# Nanobody edits at the surface of a DUF4369 domain-containing protein

The surface covered by the nanobody lay across several helices and the adjoining strands and loops of a DUF4369 domain-containing protein from Bacteroidales. It mixed charged side chains with aliphatic and aromatic ones.

Target sequence: MQKVYCFITLLFMLSCASFESKYIIEGKLKGKTYDGEFIYLVPVEGATAETVDSVQIKDGAFRFEGDASVPSICILRTRPLLRMELQELLVVTEPGTISVILDTESSAKGTPQNEALQLWKEQKRNSDFAYTNINQQLLEADESKKKELKKLQMKYDKEYSNFNYNFVKQYKHTAVGEFVYKMTGFSFTPEQKKELNSL

Starting nanobody (VHH): EVQLVESGGGVVQPGGSLRLSCVASRITLRLELIAWYRQTPGNQRDWLATILGDGTASYADSVKGRFTVSRDNAKNTVYLQMNSLRPEDTALYYCRDELRGYWGQGTLVTVSS

Computed backbone of the complex, before any changes:
Amino acid sequence: MQKVYCFITLLFMLSCASFESKYIIEGKLKGKTYDGEFIYLVPVEGATAETVDSVQIKDGAFRFEGDASVPSICILRTRPLLRMELQELLVVTEPGTISVILDTESSAKGTPQNEALQLWKEQKRNSDFAYTNINQQLLEADESKKKELKKLQMKYDKEYSNFNYNFVKQYKHTAVGEFVYKMTGFSFTPEQKKELNSL
Amino acid sequence: EVQLVESGGGVVQPGGSLRLSCVASRITLRLELIAWYRQTPGNQRDWLATILGDGTASYADSVKGRFTVSRDNAKNTVYLQMNSLRPEDTALYYCRDELRGYWGQGTLVTVSS
């Protein structure tokens, strides 16, 4: 009777602690072409040989797990020659199961901050594409076209700044919100920064 | 195609200083997450420093206090200021765009008496 209670209580406590403080990254690739290659989980800040985790791809899949008590922004990356085929991916090591697809356009889902970060990455990609397109047109534009293109660029700058401001506001006090503020906060007005700092 | 170009490497004596530059074409580095790495022969590339868009920086313990990463947005350039250089700092130095996954070709730093 007492041995059974001790084991049950211990199992419950261990299960709760593991669940609440653990991230799991379950990654999938197309086919088995990359089996035997290493995937690295690299913190954006404070990366060392001891803080970088690595696993091998087996059967078109890979798995990381670790402590999620302090969520962190990390990059899933491969060796340099594969990076055109397997897009490196920002993830947040928050509690829960993170579903990752590594392909030419990689994605993460399954946890709140990773879903938010995925939307942020997609918006950044759209903004980067729009800027590259305008900059190419500016190289060949006459003065009238340059004026038009610069007005369009200012519009996109404002839209992207507003997106990031609202993102940081919505995700205040999270690892992903702090990261986006550090990346994009230079574009916010003093009033916007004052508001964000008071939340 | 985006390319990152490092420059500023060279030969210095122990205790000397060098300033490395990382510049990119066709992208605005202010919007990117830029990091510095180094590589000695036969070893993996070691992370050294990262700089975020607001100028927030982080450093590996091996270089903290000696190296400083900074950004000059007007010149679209990220710098690595290396002070109090030691022979073990001899390496090929790379900048990297962490969000896009692009590496530069590297610049060689040699610290020898």

All structures and binding effects were computed, and would need experiments to confirm them. Numbering runs sequentially along each chain rather than following an antibody scheme. Each variant carried one nanobody edit and was compared with the template, the best design up to that point, which was replaced only when a variant improved on it.

## CDR3 and the flanking loops

Following the edit of glutamate 98 to leucine in CDR3, the complex was predicted to be less stable. Leucine still packed against target Ile75 but could not keep the salt bridge to target Arg77, which also lost its hydrogen bond from nanobody Tyr37. Leaving this arginine without those partners probably explained the decline.

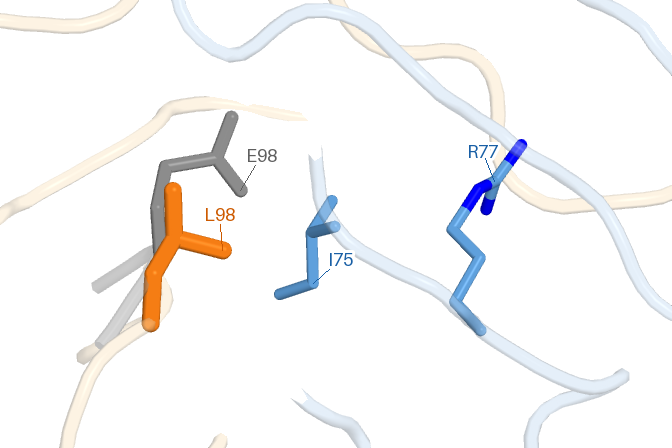
Glutamate 98 to leucine beside target Ile75 and Arg77, with the old side chain gray, the new one orange and target residues blue. Only one of the repeated predictions is pictured each time, with dashes for its possible hydrogen bonds; the text follows the consensus of the predictions, so the two can differ.

With leucine 99 changed to phenylalanine, modelled binding stayed about level. Leucine lay against target Leu90 and Lys124, and the ring additionally reached Trp120, Phe179 and Met183. This largely hydrophobic pocket accommodated it, but the extra contact brought no evident benefit, and leucine was retained.

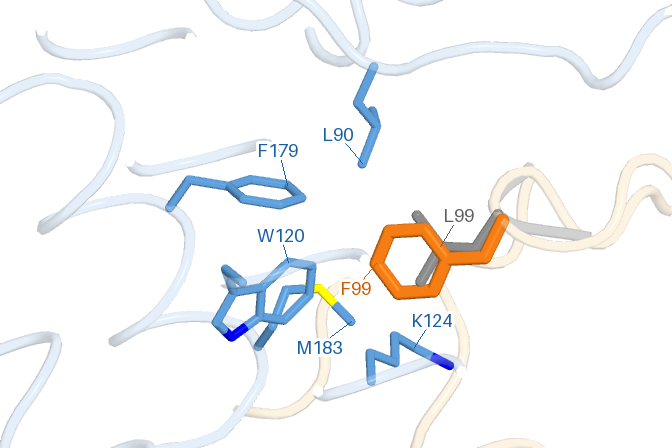
Leucine 99 to phenylalanine among target Leu90, Trp120, Lys124, Phe179 and Met183.

For predicted binding, glycine 101 to tryptophan in CDR3 was very harmful. Glycine only grazed target Arg83 and Glu88, whereas the indole pressed against Gln87 and Glu88. Elsewhere, nanobody Gly53 lost its backbone hydrogen bond to target Lys182, suggesting that the added bulk shifted the binder.

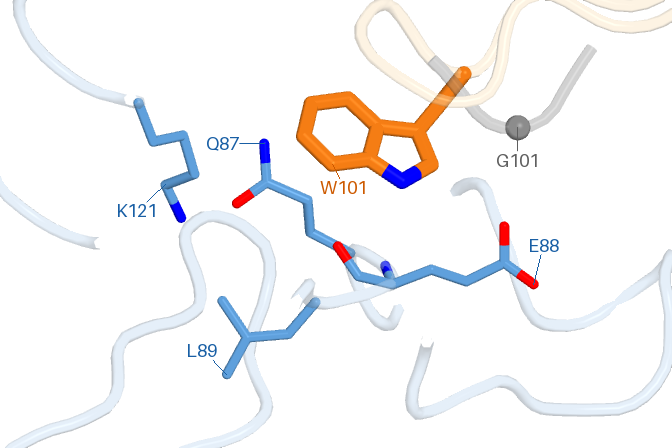
Glycine 101 to tryptophan near target Gln87 and Glu88.

Leucine 52 to glutamine in CDR2 was expected to weaken binding greatly. Leucine had rested on target Lys182 and Met183, and the variant could not be placed reliably. A polar amide may be a poor partner for methionine and the aliphatic stem of lysine.

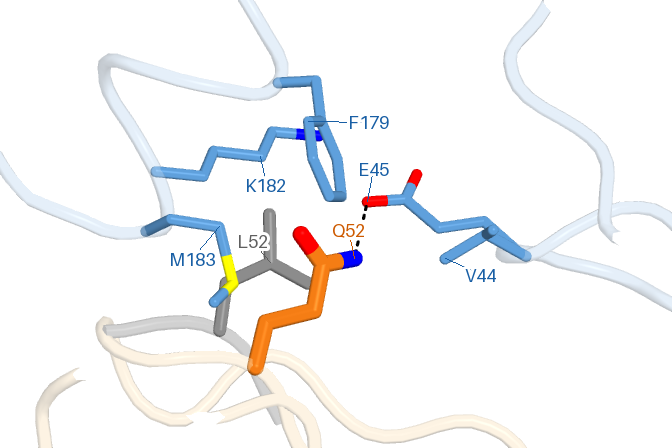
Leucine 52 to glutamine near target Lys182 and Met183.

Within CDR1, arginine 26 to tyrosine did not appreciably alter predicted affinity. Arginine brushed target Thr132 and Gln136, while tyrosine settled against Leu139. The position appeared peripheral, and the edit was not kept.

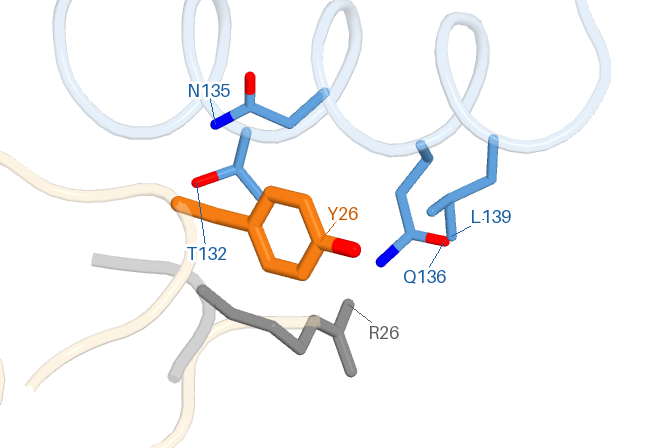
Arginine 26 to tyrosine near target Thr132, Gln136 and Leu139.

Following arginine 96 to threonine in CDR3, the modelled complex was about equally stable. Arginine formed a salt bridge with target Glu88 but also lay close to the positive Arg77 and Arg83. Threonine made no persistent contact, so lost attraction and relieved repulsion may have cancelled. The template kept its arginine.

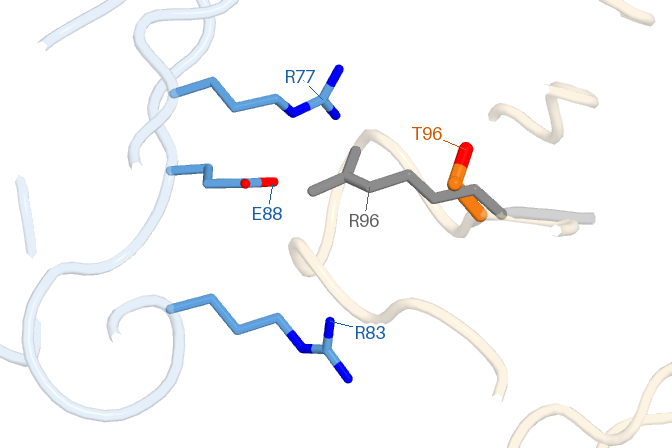
Arginine 96 to threonine near target Arg77, Arg83 and Glu88.

## The Lys182 and Glu88 margins and the Leu90 pocket

With threonine 56 changed to glutamate in CDR2, predicted binding fell sharply. Both residues made only glancing contact with target Lys182, and no salt bridge formed despite the complementary charge. The contacts did not explain the loss.

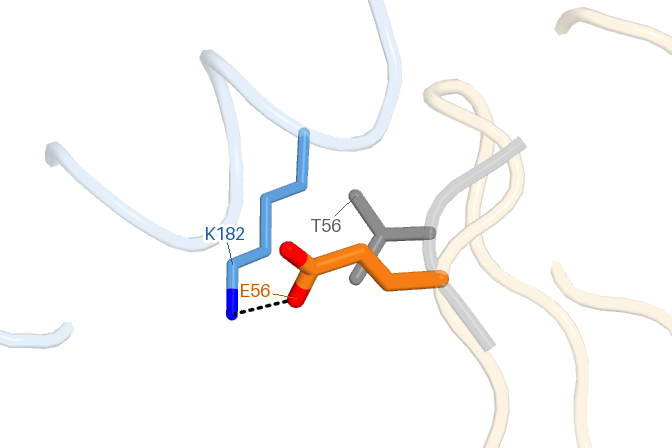
Threonine 56 to glutamate beside target Lys182.

For modelled binding, glycine 101 to glutamate was harmful. Unlike glycine, it packed against target Glu88 and hydrogen-bonded to its backbone, but it also brought two negative charges together. Repulsion or lost loop flexibility may have outweighed the new bond.

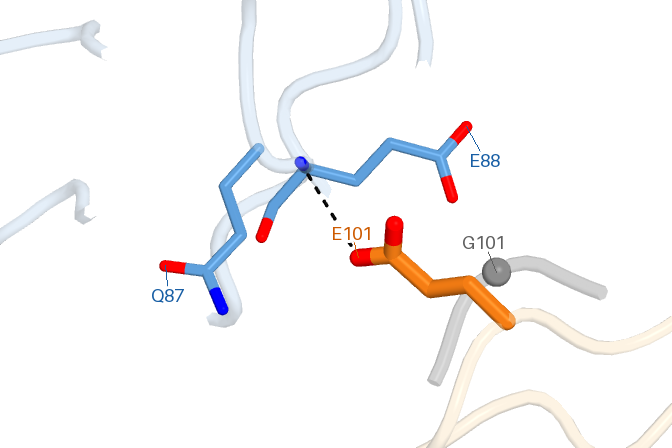
Glycine 101 to glutamate near target Gln87 and Glu88.

The prediction for glutamate 98 to valine was weaker binding. The shorter side chain scarcely reached target Ile75 and Glu88, and the salt bridge to Arg77 was gone. As with leucine, a hydrophobic group seemed unable to stand in for the carboxylate.

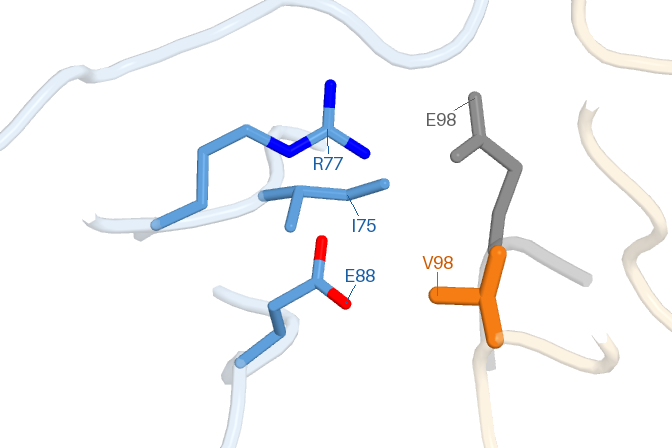
Glutamate 98 to valine near target Ile75, Arg77 and Glu88.

Within the nanobody, threonine 56 to tryptophan greatly decreased predicted affinity. Threonine had only skimmed target Lys182, yet the variant had no dependable binding pose. Together with the glutamate result, this suggested a role beyond direct contact.

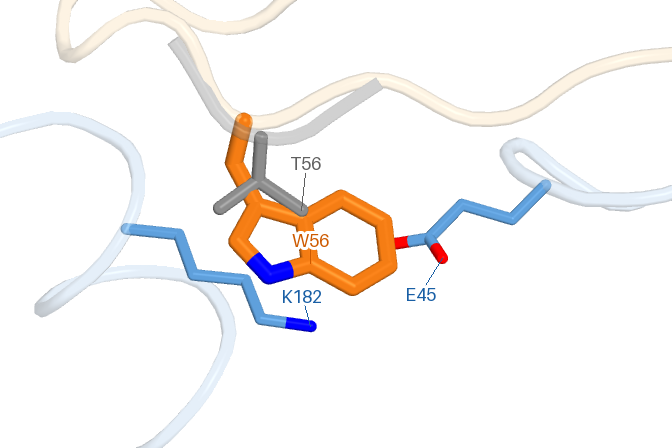
Threonine 56 to tryptophan, with the variant laid onto the template's pose near target Glu45 and Lys182.

Following glycine 101 to methionine, the computed complex was much less stable. Methionine packed against target Glu88, which glycine had hardly touched. Aromatic, acidic and flexible nonpolar replacements had all fared worse, implying that this position needed glycine's small size or backbone freedom.

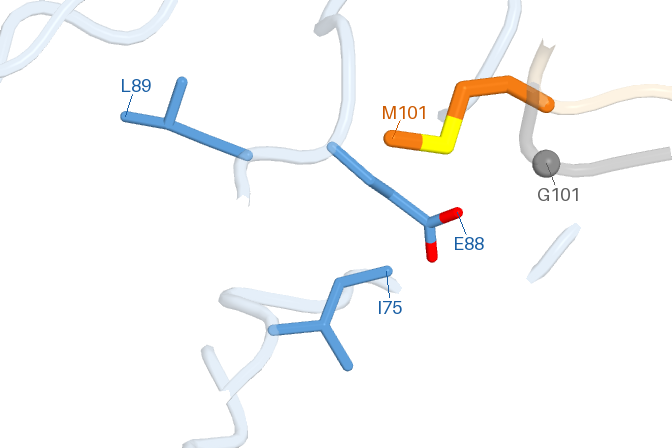
Glycine 101 to methionine near target Ile75, Glu88 and Leu89.

With glycine 53 changed to glutamate in CDR2, expected binding dropped steeply. Glycine had formed a backbone-to-backbone hydrogen bond with target Lys182, and the variant's placement was uncertain. Such a close approach may have left no room for a side chain.

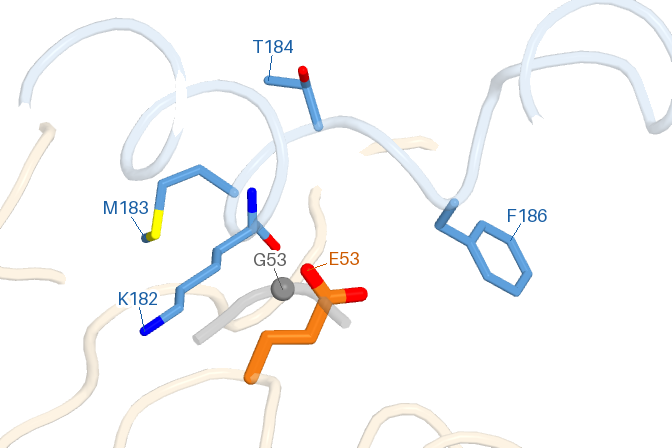
Glycine 53 to glutamate near target Lys182, Met183, Thr184 and Phe186.

For predicted binding, leucine 99 to asparagine was severely detrimental. No credible pose replaced the one in which leucine met target Leu90 and Lys124. Since phenylalanine had been tolerated, the pocket probably required a nonpolar occupant.

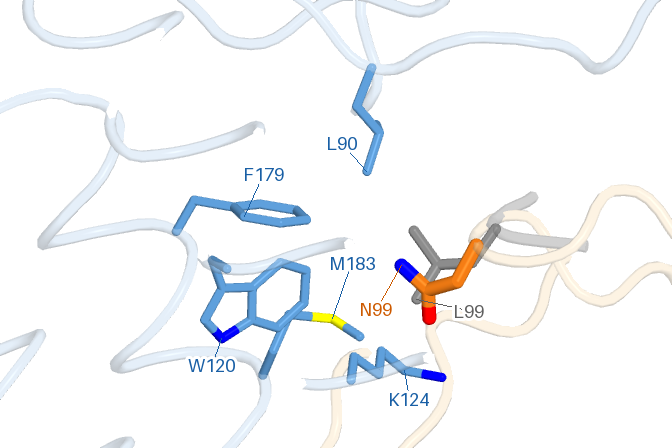
Leucine 99 to asparagine among target Leu90, Trp120, Lys124, Phe179 and Met183.

Threonine 56 to valine was expected to weaken binding markedly. The light contact with target Lys182 gave way to an unresolved pose. Valine nearly matches threonine in shape but lacks its hydroxyl, as did the other replacements, so that group may have supported the conformation of CDR2.

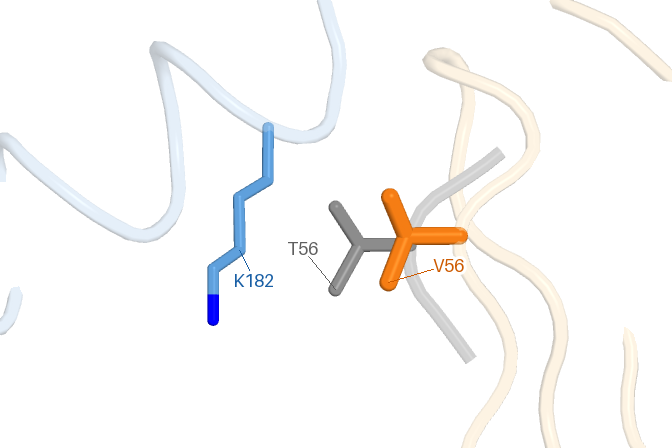
Threonine 56 to valine beside target Lys182.

## CDR1 and the neighbouring helices

Within CDR1, threonine 28 to isoleucine increased predicted affinity, and this variant became the template. Neither residue contacted the target consistently, so the effect was probably indirect, through the placement of the loop. Nanobody Glu32 gained a hydrogen bond to target Tyr160 and packing against Tyr160 and Met183. Meanwhile, nanobody Arg30 left target Phe186, and nanobody Leu33 left Met183.

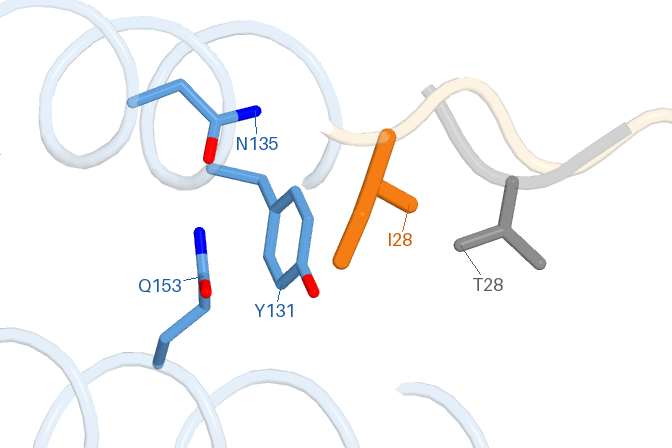
Threonine 28 to isoleucine, with the old binder laid onto the new pose near target Tyr131, Asn135 and Gln153.

Following leucine 99 to phenylalanine on the Ile28 template, the complex was predicted to be less stable. Leucine here already reached target Leu90, Trp120, Lys124 and Met183, and the ring added only Phe179. Nanobody Glu32 lost its contacts with target Tyr160 and Met183 and approached the like-charged Asp128, while nanobody Arg30 and Leu31 returned to target Phe186. The previously neutral edit thus seemed to undo the new CDR1 arrangement, and it was discarded.

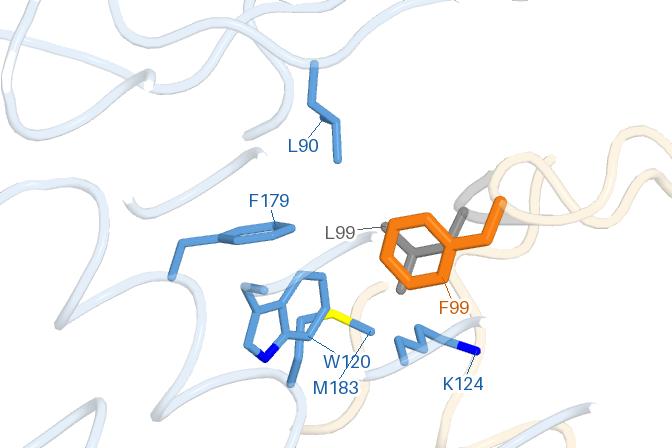
Leucine 99 to phenylalanine on the Ile28 template, among target Leu90, Trp120, Lys124, Phe179 and Met183.

With arginine 30 changed to tyrosine in CDR1, modelled binding rose, and the edit was kept. Arginine had formed salt bridges with target Asp128 and Asp157 and lain against Tyr160. Tyrosine hydrogen-bonded to Asp157 and Ser187 and packed against Tyr160, Phe186 and Ser187. Nanobody Leu29 also gained contact with target Tyr160, although nanobody Glu32 lost some interactions, including its salt bridge to target Lys124. An aromatic ring with a polar tip apparently suited this mixed patch better than a positive charge.

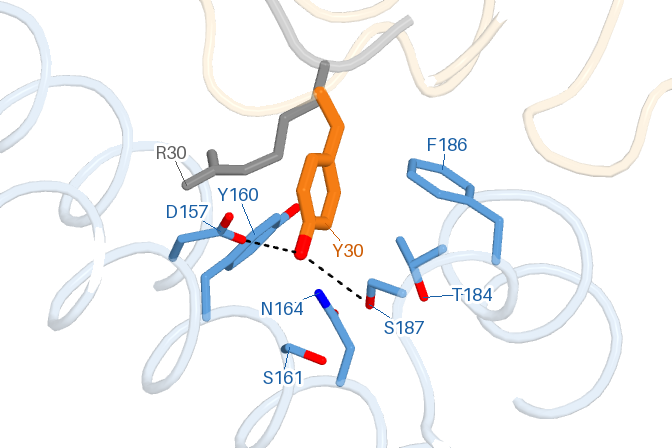
Arginine 30 to tyrosine near target Asp157, Tyr160, Phe186 and Ser187.

## The interface as a whole

The best design combined threonine 28 to isoleucine with arginine 30 to tyrosine. It was predicted to bind far better than the starting nanobody, with a confidently modelled interface.

Final nanobody: EVQLVESGGGVVQPGGSLRLSCVASRIILYLELIAWYRQTPGNQRDWLATILGDGTASYADSVKGRFTVSRDNAKNTVYLQMNSLRPEDTALYYCRDELRGYWGQGTLVTVSS

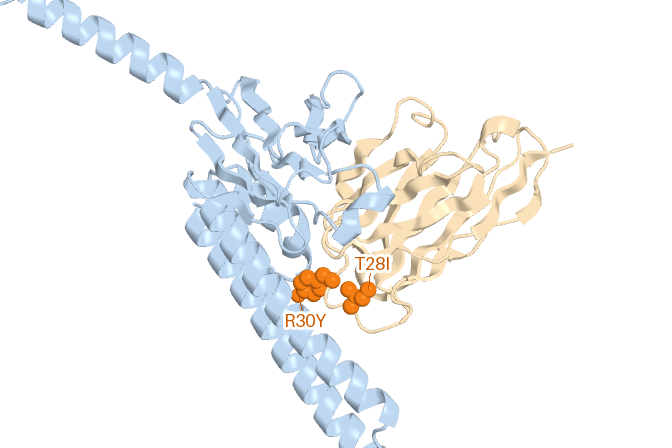
The whole final complex, with the target pale blue, the binder pale orange and side chains that differ from the start shown as orange spheres.

In CDR1, the predictions favored tyrosine at position 30, for packing on target Tyr160 and Phe186 and hydrogen bonding to Asp157 and Ser187. Isoleucine at 28 appeared to help indirectly. In CDR3, they favored an acid at 98 facing target Arg77, leucine at 99 in the pocket of target Leu90 and Trp120, and glycine at 101. In CDR2, they favored nonpolar Leu52 against target Lys182, together with Gly53 and Thr56. Nanobody Asp54 and Arg100 supplied a backbone hydrogen bond to target Lys182 and a salt bridge to target Asp128, respectively, although neither was varied.

Positions 26 and 96 tolerated the replacements tried. The predictions argued against polar amides at 52 or 99, hydrophobic residues at 98, added side chains at 53 or 101, replacement of Thr56, and phenylalanine at 99 once Ile28 was present. Additional contacts alone did not reliably improve predicted binding.